Scientist: The target is a bacterial DNA-binding protein, with this sequence: MLVIADSSPIHYLLLIGHIELLPSLYGRIIIPEIVVAELRHQRAPETVRNWIEVRPDWIDVRQPRLTASGTVAELDDGERDAILLAIELEADLLLLDDRKARVEAARQNLMATGTLGVLEAASQRGLVDLPEAISRLLATNFRVAQRLIDDLLARDAGRRE

The starting minibinder is: QRRRDYSPSEYREIREIMMELIQMVIQIFDEEDDDDFSEEDKESLDRLLSFYQVFFDSNSLDAMEEFMEIFEEFKRKRQ

The predicted pose of the binder on its target:
Amino acid sequence: MLVIADSSPIHYLLLIGHIELLPSLYGRIIIPEIVVAELRHQRAPETVRNWIEVRPDWIDVRQPRLTASGTVAELDDGERDAILLAIELEADLLLLDDRKARVEAARQNLMATGTLGVLEAASQRGLVDLPEAISRLLATNFRVAQRLIDDLLARDAGRRE
Amino acid sequence: QRRRDYSPSEYREIREIMMELIQMVIQIFDEEDDDDFSEEDKESLDRLLSFYQVFFDSNSLDAMEEFMEIFEEFKRKRQ
Repeated sequence: MLVIADSSPIHYLLLIGHIELLPSLYGRIIIPEIVVAELRHQRAPETVRNWIEVRPDWIDVRQPRLTASGTVAELDDGERDAILLAIELEADLLLLDDRKARVEAARQNLMATGTLGVLEAASQRGLVDLPEAISRLLATNFRVAQRLIDDLLARDAGRRE
Repeated sequence: QRRRDYSPSEYREIREIMMELIQMVIQIFDEEDDDDFSEEDKESLDRLLSFYQVFFDSNSLDAMEEFMEIFEEFKRKRQ
């Protein structure tokens, strides 16, 4: 399974103490070179900066060879390069949180999920308690529509019956 | 409830159709002015993407049914 991530899912999984879900679910993760820079940014939390300095052996760093055009060129740098790599490498999954990036992935016929989807997938495998993980996520500055949270928790409750 | 048991190839076809419907919604957004779309319209797209991902991961027929309800409501509102 070939998975490419933008900085946002990595950032929030680190903040809530669940970064280990990524290798558990997906094995190796590819991130664009520009995403490494975003995670090192001086305004990033110390936890995030310290983590990327040691960079786990399950992270592969790549730079896309393709040049962005059209609607892909309008995305933020990390999202743009994640989508370019996904096209170039024929990735199975993109990890993207922003709506504009997820929409572009769909336009390119690429499968994408975000931080919420990672937590849900982990819960389905018994790796995390989903209501508790969501509570941690909402205690950060993570932005998400309440309707999406309600949908996710309703699905989770149905599975536990 | 027998009609809810699909073959692997039928599940693949459903996934392809759901992605095609998402792309139709995206095309509507691309062809119309941004000012014509409420936050509710954008939320509907977010929910379509979410339920599609759930179906893609698990073949959940409940997720497919929720997806179709959202799509039909989006379409109805736009006539």

Colleague: Every structure and every effect on binding here is computed by a model, and none is measured.

Scientist: What happens with F51→M and F56→R in the binder's second helix?

Colleague: The modelled interaction gets much weaker, so the starting design stays. Binder F51 rests against the target's D151 and R155, whereas methionine only grazes R155. At position 56, arginine still meets the target's loop residue M111. Losing the broad aromatic face at 51 is a plausible cause, but the two substitutions aren't separated.

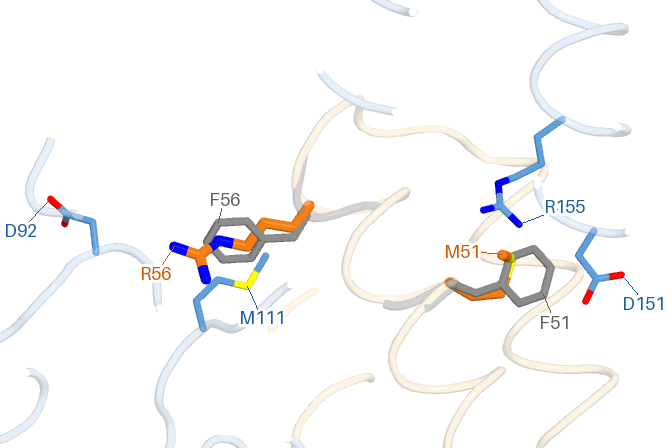
F51→M and F56→R near target M111, D151 and R155, with old side chains in gray, new ones in orange and target residues in blue. In every panel, a dashed line is a polar contact in that particular model; the text follows the consensus of the predictions, so the two can differ.

Scientist: And V54→S, in the same helix?

Colleague: By the model, this variant is more likely to bind, and it becomes the best design so far. Valine just leans on the target's R155. Serine keeps that contact and adds a hydrogen bond, which suggests that a small polar group suits this charged spot. Further hydrogen bonds appear from binder S50, Q53 and Q23 to target R155, E120 and N109, respectively.

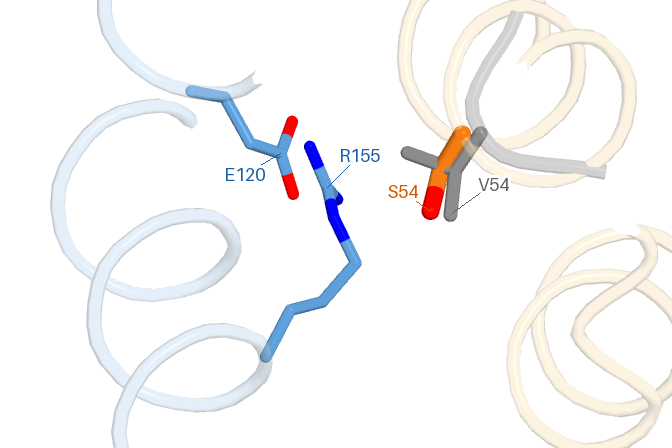
V54→S with target E120 and R155.

Scientist: With S54 in place, what about L49→F and Q53→E?

Colleague: The modelled interaction gets stronger, and both are carried forward. Leucine at 49 hardly reaches the target helix opposite, while the larger phenylalanine lies against its R102, V103 and A106. Glutamate at 53 trades a hydrogen bond to target E120 for a salt bridge with R102 and a hydrogen bond to T113. Binder S54 now bonds to E120, and binder D57 pairs with target R125. Fuller packing and matched charges may both help, though neither substitution can be credited alone.

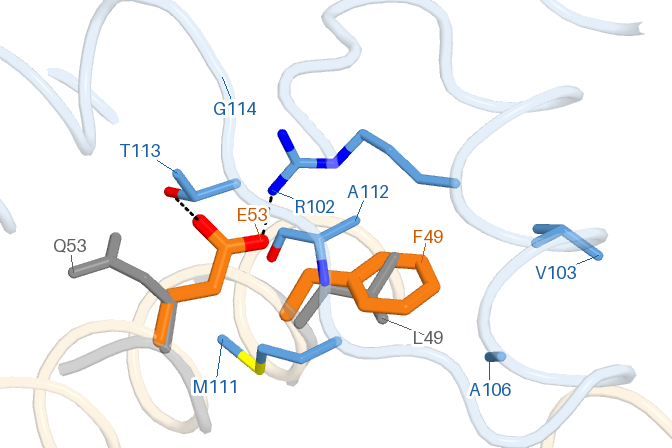
L49→F and Q53→E with target R102, V103, A106, M111 and T113.

Scientist: How does D57→N compare with that design?

Colleague: Predicted binding is about the same, so D57 stays. The aspartate touches target A121 and forms a salt bridge with R125. Neutral asparagine loses the bridge and only brushes the nearby surface, so that charge pair appears dispensable.

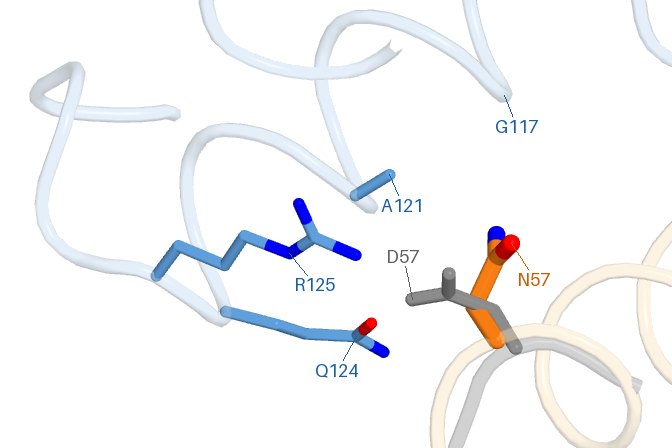
D57→N with target G117, A121, Q124 and R125.

Scientist: What do E31→R and K42→M do?

Colleague: They leave the modelled interaction essentially unchanged, and neither is kept. Binder position 31, in the first helix, has no lasting target contact with either charge. At 42, in the second helix, methionine lies against target R99 as lysine does, presumably because both offer a long, flexible chain.

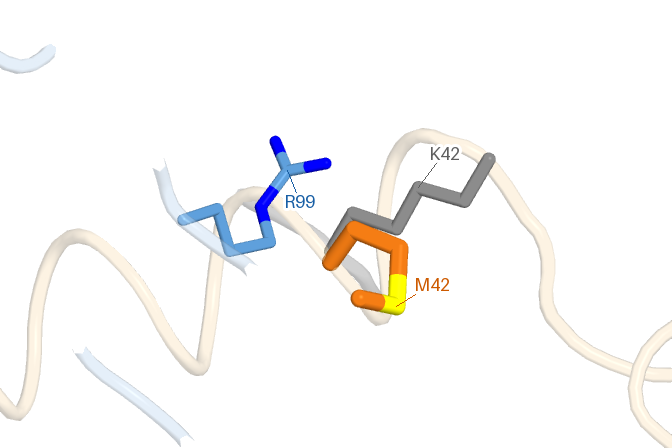
K42→M with target R99.

Scientist: And K42→N together with F56→H?

Colleague: That variant is less likely to bind, by the model, and is dropped. Asparagine still touches target R99, and histidine still touches target M111. Both offer less nonpolar surface than before, which may matter, but the contacts don't settle the cause. Binder D57 loses its salt bridge, yet D57→N loses it with no clear cost.

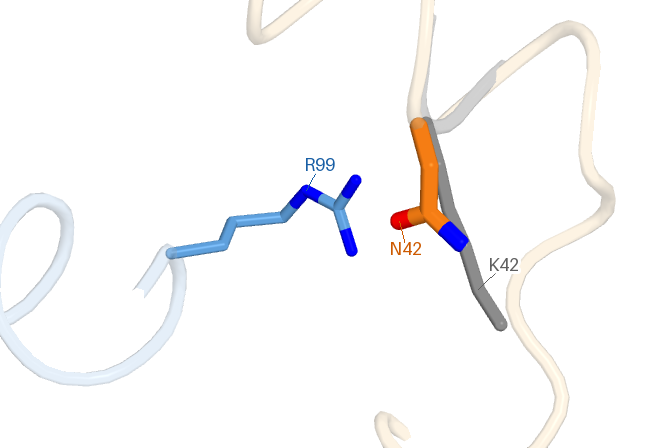
K42→N with target R99.

Scientist: What about K42→M paired with A63→V?

Colleague: The prediction hardly moves, and the best design so far stands. Methionine again holds the contact with target R99. Valine at 63, in the binder's third helix, just reaches target R155, which alanine does not, but so light a touch seems to add little. The bridge from binder D57 disappears here too.

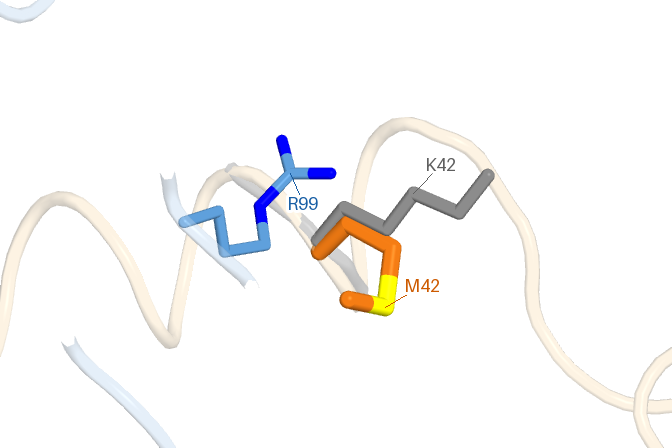
K42→M beside target R99.

Scientist: What does R3→E do, in the binder's opening loop?

Colleague: The modelled interaction gets weaker, so R3 stays. Neither residue makes steady contact with the target. Elsewhere, binder M19, F49 and E53 lose packing against target A106, R102 and M111, respectively, while binder I26, F29 and L45 gain contacts. The binder may sit a little differently, but the contacts don't explain why this distant charge reversal would cause that.

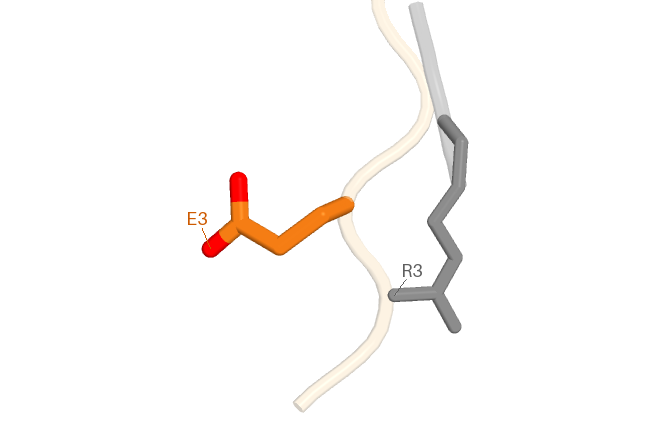
R3→E, with no target residue close enough to be drawn.

Scientist: What about L45→A with F51→P?

Colleague: The model makes this variant far less likely to bind, and it is discarded. Binder L45 lightly touches target R99 and V103, and alanine reaches neither. Proline at 51 gives up the packing on target D151 and barely meets R155. It also lacks the backbone hydrogen that a helix needs, so it may distort the binder's main contact helix. Either substitution could contribute.

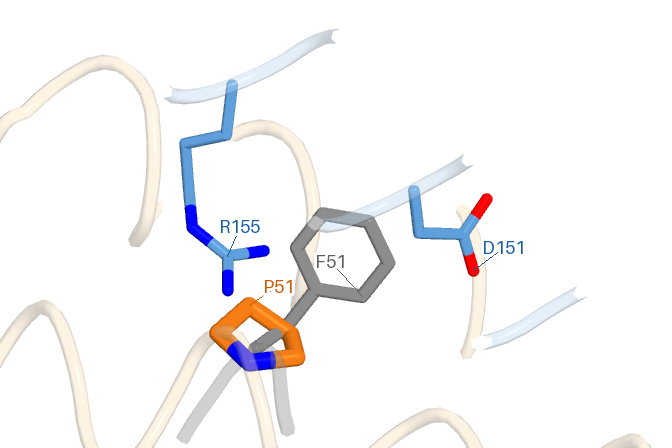
F51→P with target D151 and R155.

Scientist: And I14→L, in the first helix?

Colleague: Predicted binding gets weaker, so isoleucine stays. Neither side chain has a lasting target contact. Binder E53 loses its hydrogen bond to target T113 and its packing on M111, among shifts resembling those with R3→E. Altered packing within the binder is possible, but the contacts give no direct explanation.

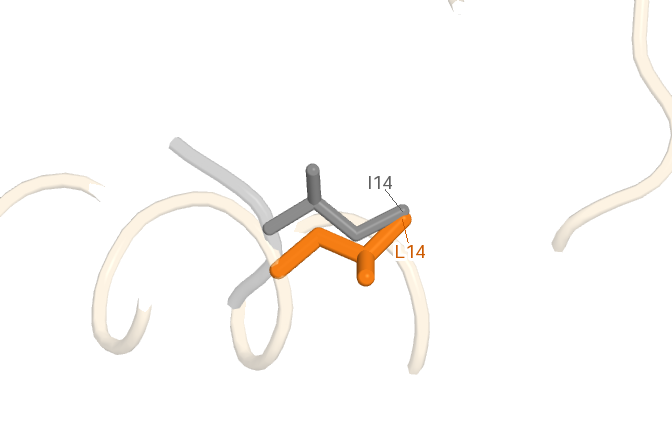
I14→L, with no target residue near enough to show.

Scientist: How do S54→R and F56→I fare?

Colleague: The modelled interaction is weaker with this pair, and neither is kept. Binder S54 hydrogen-bonds to both target E120 and R155. Arginine gains a salt bridge with E120, but loses the bond to R155 and brings its own positive charge close to it. Isoleucine at 56 still rests on target M111. Repulsion at 54 is a reasonable suspect, though it isn't isolated.

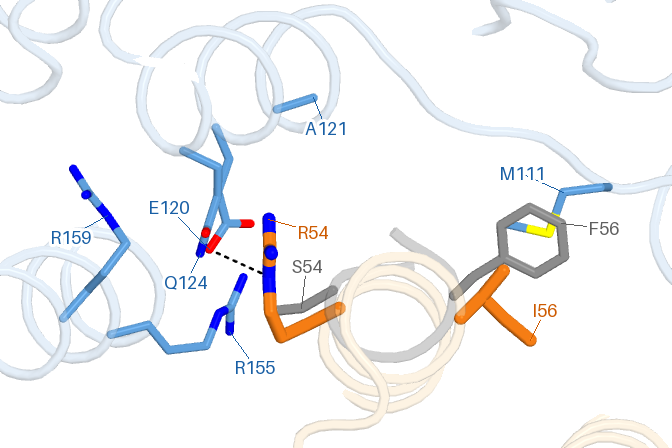
S54→R and F56→I with target M111, E120, Q124 and R155.

Scientist: What about Q1→N?

Colleague: By the model, binding is about as likely as before, and Q1 stays. This merely shortens an amide side chain at the binder's tip, where neither version makes steady contact with the target.

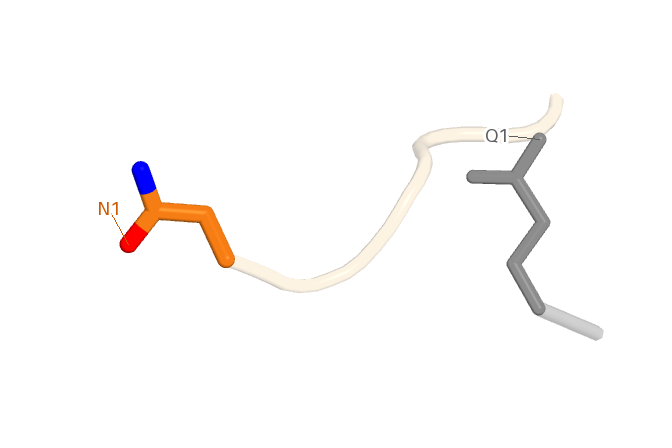
Q1→N, with the old binder laid onto the new pose and no target residue close enough to be drawn.

Scientist: And F51→K with D57→Y?

Colleague: Together they weaken the modelled interaction, so both are dropped. Lysine replaces the ring's packing on target D151 and R155 with a positive charge near R155. Tyrosine at 57 gives up the salt bridge, but hydrogen-bonds to target Y26 and touches T113 and A121. Binder S54 also loses its bond to target E120. Each variant that replaces F51 does worse in the predictions, which points to that ring, although each carries another substitution.

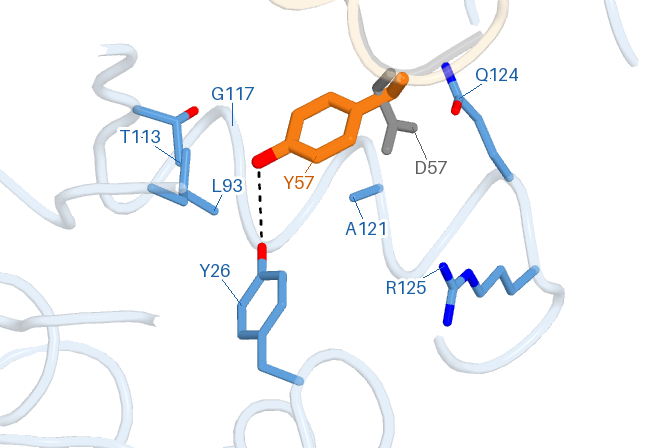
D57→Y with target Y26, T113, A121 and R125.

Scientist: What does S58→T do, further along the second helix?

Colleague: It makes no real difference to predicted binding, and serine stays. Both residues only skim target Q124, so the extra methyl group seems to have little to do. The hydrogen bond from binder S54 to target E120 is lost, suggesting that this bond isn't essential.

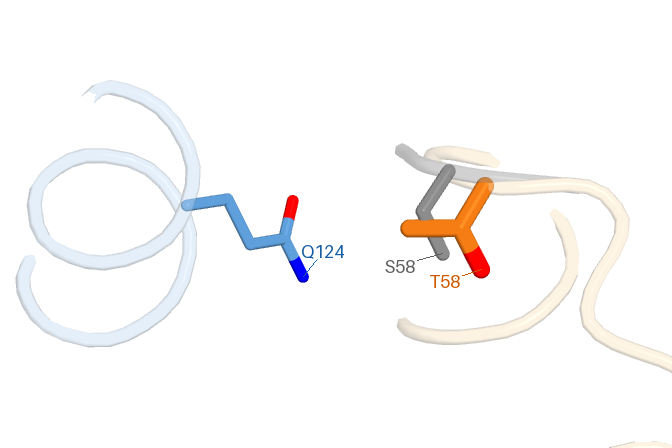
S58→T with target Q124.

Scientist: What about F56→T by itself?

Colleague: The modelled interaction holds about level, and F56 is retained. Threonine touches target M111 just as the much larger phenylalanine does, so an aromatic ring seems unnecessary here. That makes the partner substitutions likelier causes in the earlier pairs that change position 56, without clearing arginine, histidine or isoleucine.

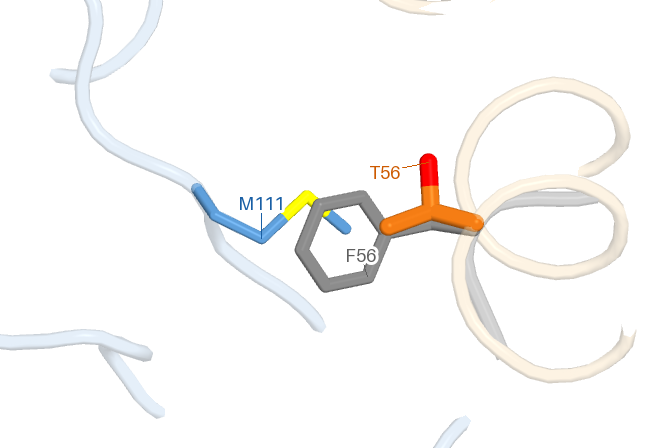
F56→T with target M111.

Scientist: And M24→E combined with D57→N?

Colleague: This variant is about as likely to bind, by the model, and isn't adopted. Binder position 24, in the first helix, makes no steady target contact either way. Asparagine at 57 again loses the bridge to target R125, with the same result as on its own.

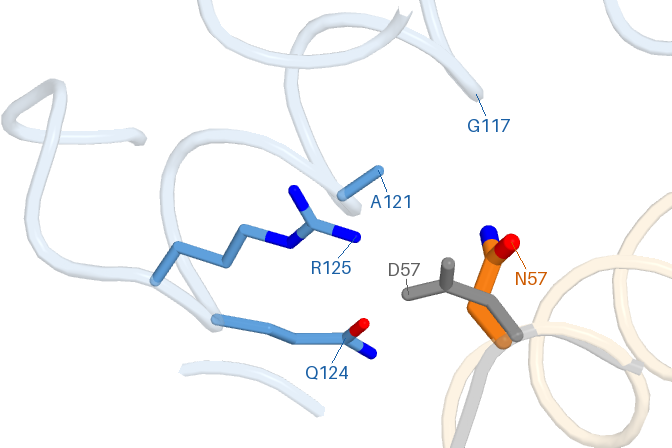
D57→N beside target G117, A121, Q124 and R125.

Scientist: What happens with E43→Q?

Colleague: Predicted binding stays much the same, so E43 remains. In the best design so far, this second-helix glutamate lies against target R147 without a salt bridge. Glutamine has nearly the same shape and keeps the contact, so the charge appears to add little.

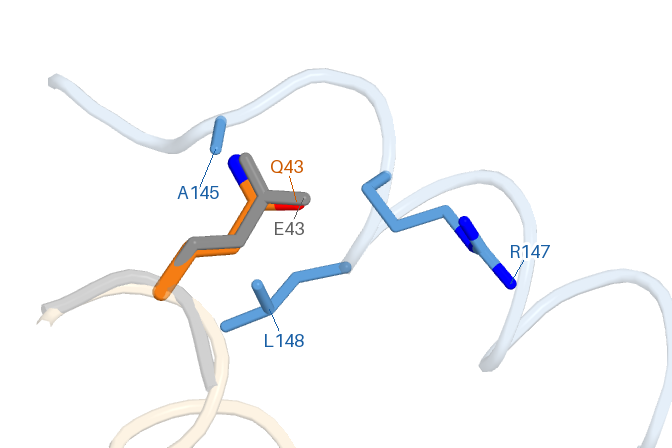
E43→Q with target A145, R147 and L148.

Scientist: Which design is best overall?

Colleague: The one carrying V54→S, L49→F and Q53→E. Its modelled interaction is stronger than the starting design's, and the interface is predicted with confidence. Its sequence is: QRRRDYSPSEYREIREIMMELIQMVIQIFDEEDDDDFSEEDKESLDRLFSFYESFFDSNSLDAMEEFMEIFEEFKRKRQ

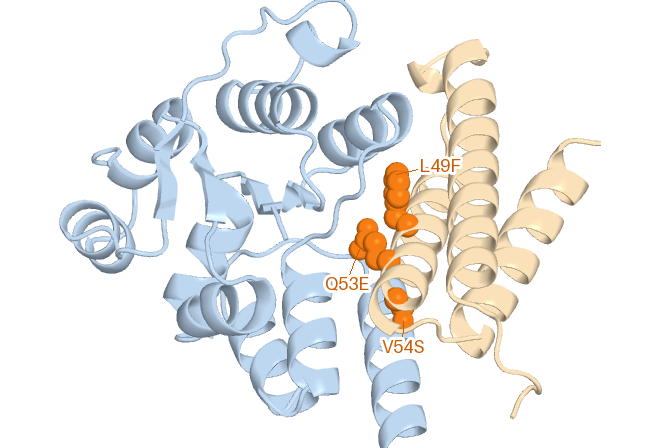
The final complex, with the target in pale blue, the binder in pale orange and the side chains that differ from the start as orange spheres.

Scientist: So what does this target want from a binder?

Colleague: The predictions favor a helix that meets an arginine-rich surface with aromatic, acidic and small polar side chains. Binder position 54 suits a small hydrogen-bonding residue beside target R155, the one gain traced to a single substitution. Phenylalanine at 49 and glutamate at 53 are favored as a pair, covering target R102, V103 and A106 and bonding to R102 and T113. Phenylalanine at 51, against target D151 and R155, looks worth keeping.

Around these, binder D30, D46 and R47 form salt bridges with target R107, R99 and D151, respectively, and binder M19, Q23 and I26 support the interface from the first helix, though none is varied here. Binder positions 42, 43 and 56 to 58 tolerate some substitutions without a predicted gain.

The predictions argue against positive charge beside target R155, proline within the contact helix and loss of the ring at binder position 51, though that evidence comes from paired substitutions. They also favor leaving binder R3 and I14 alone, even though neither has a steady contact with the target.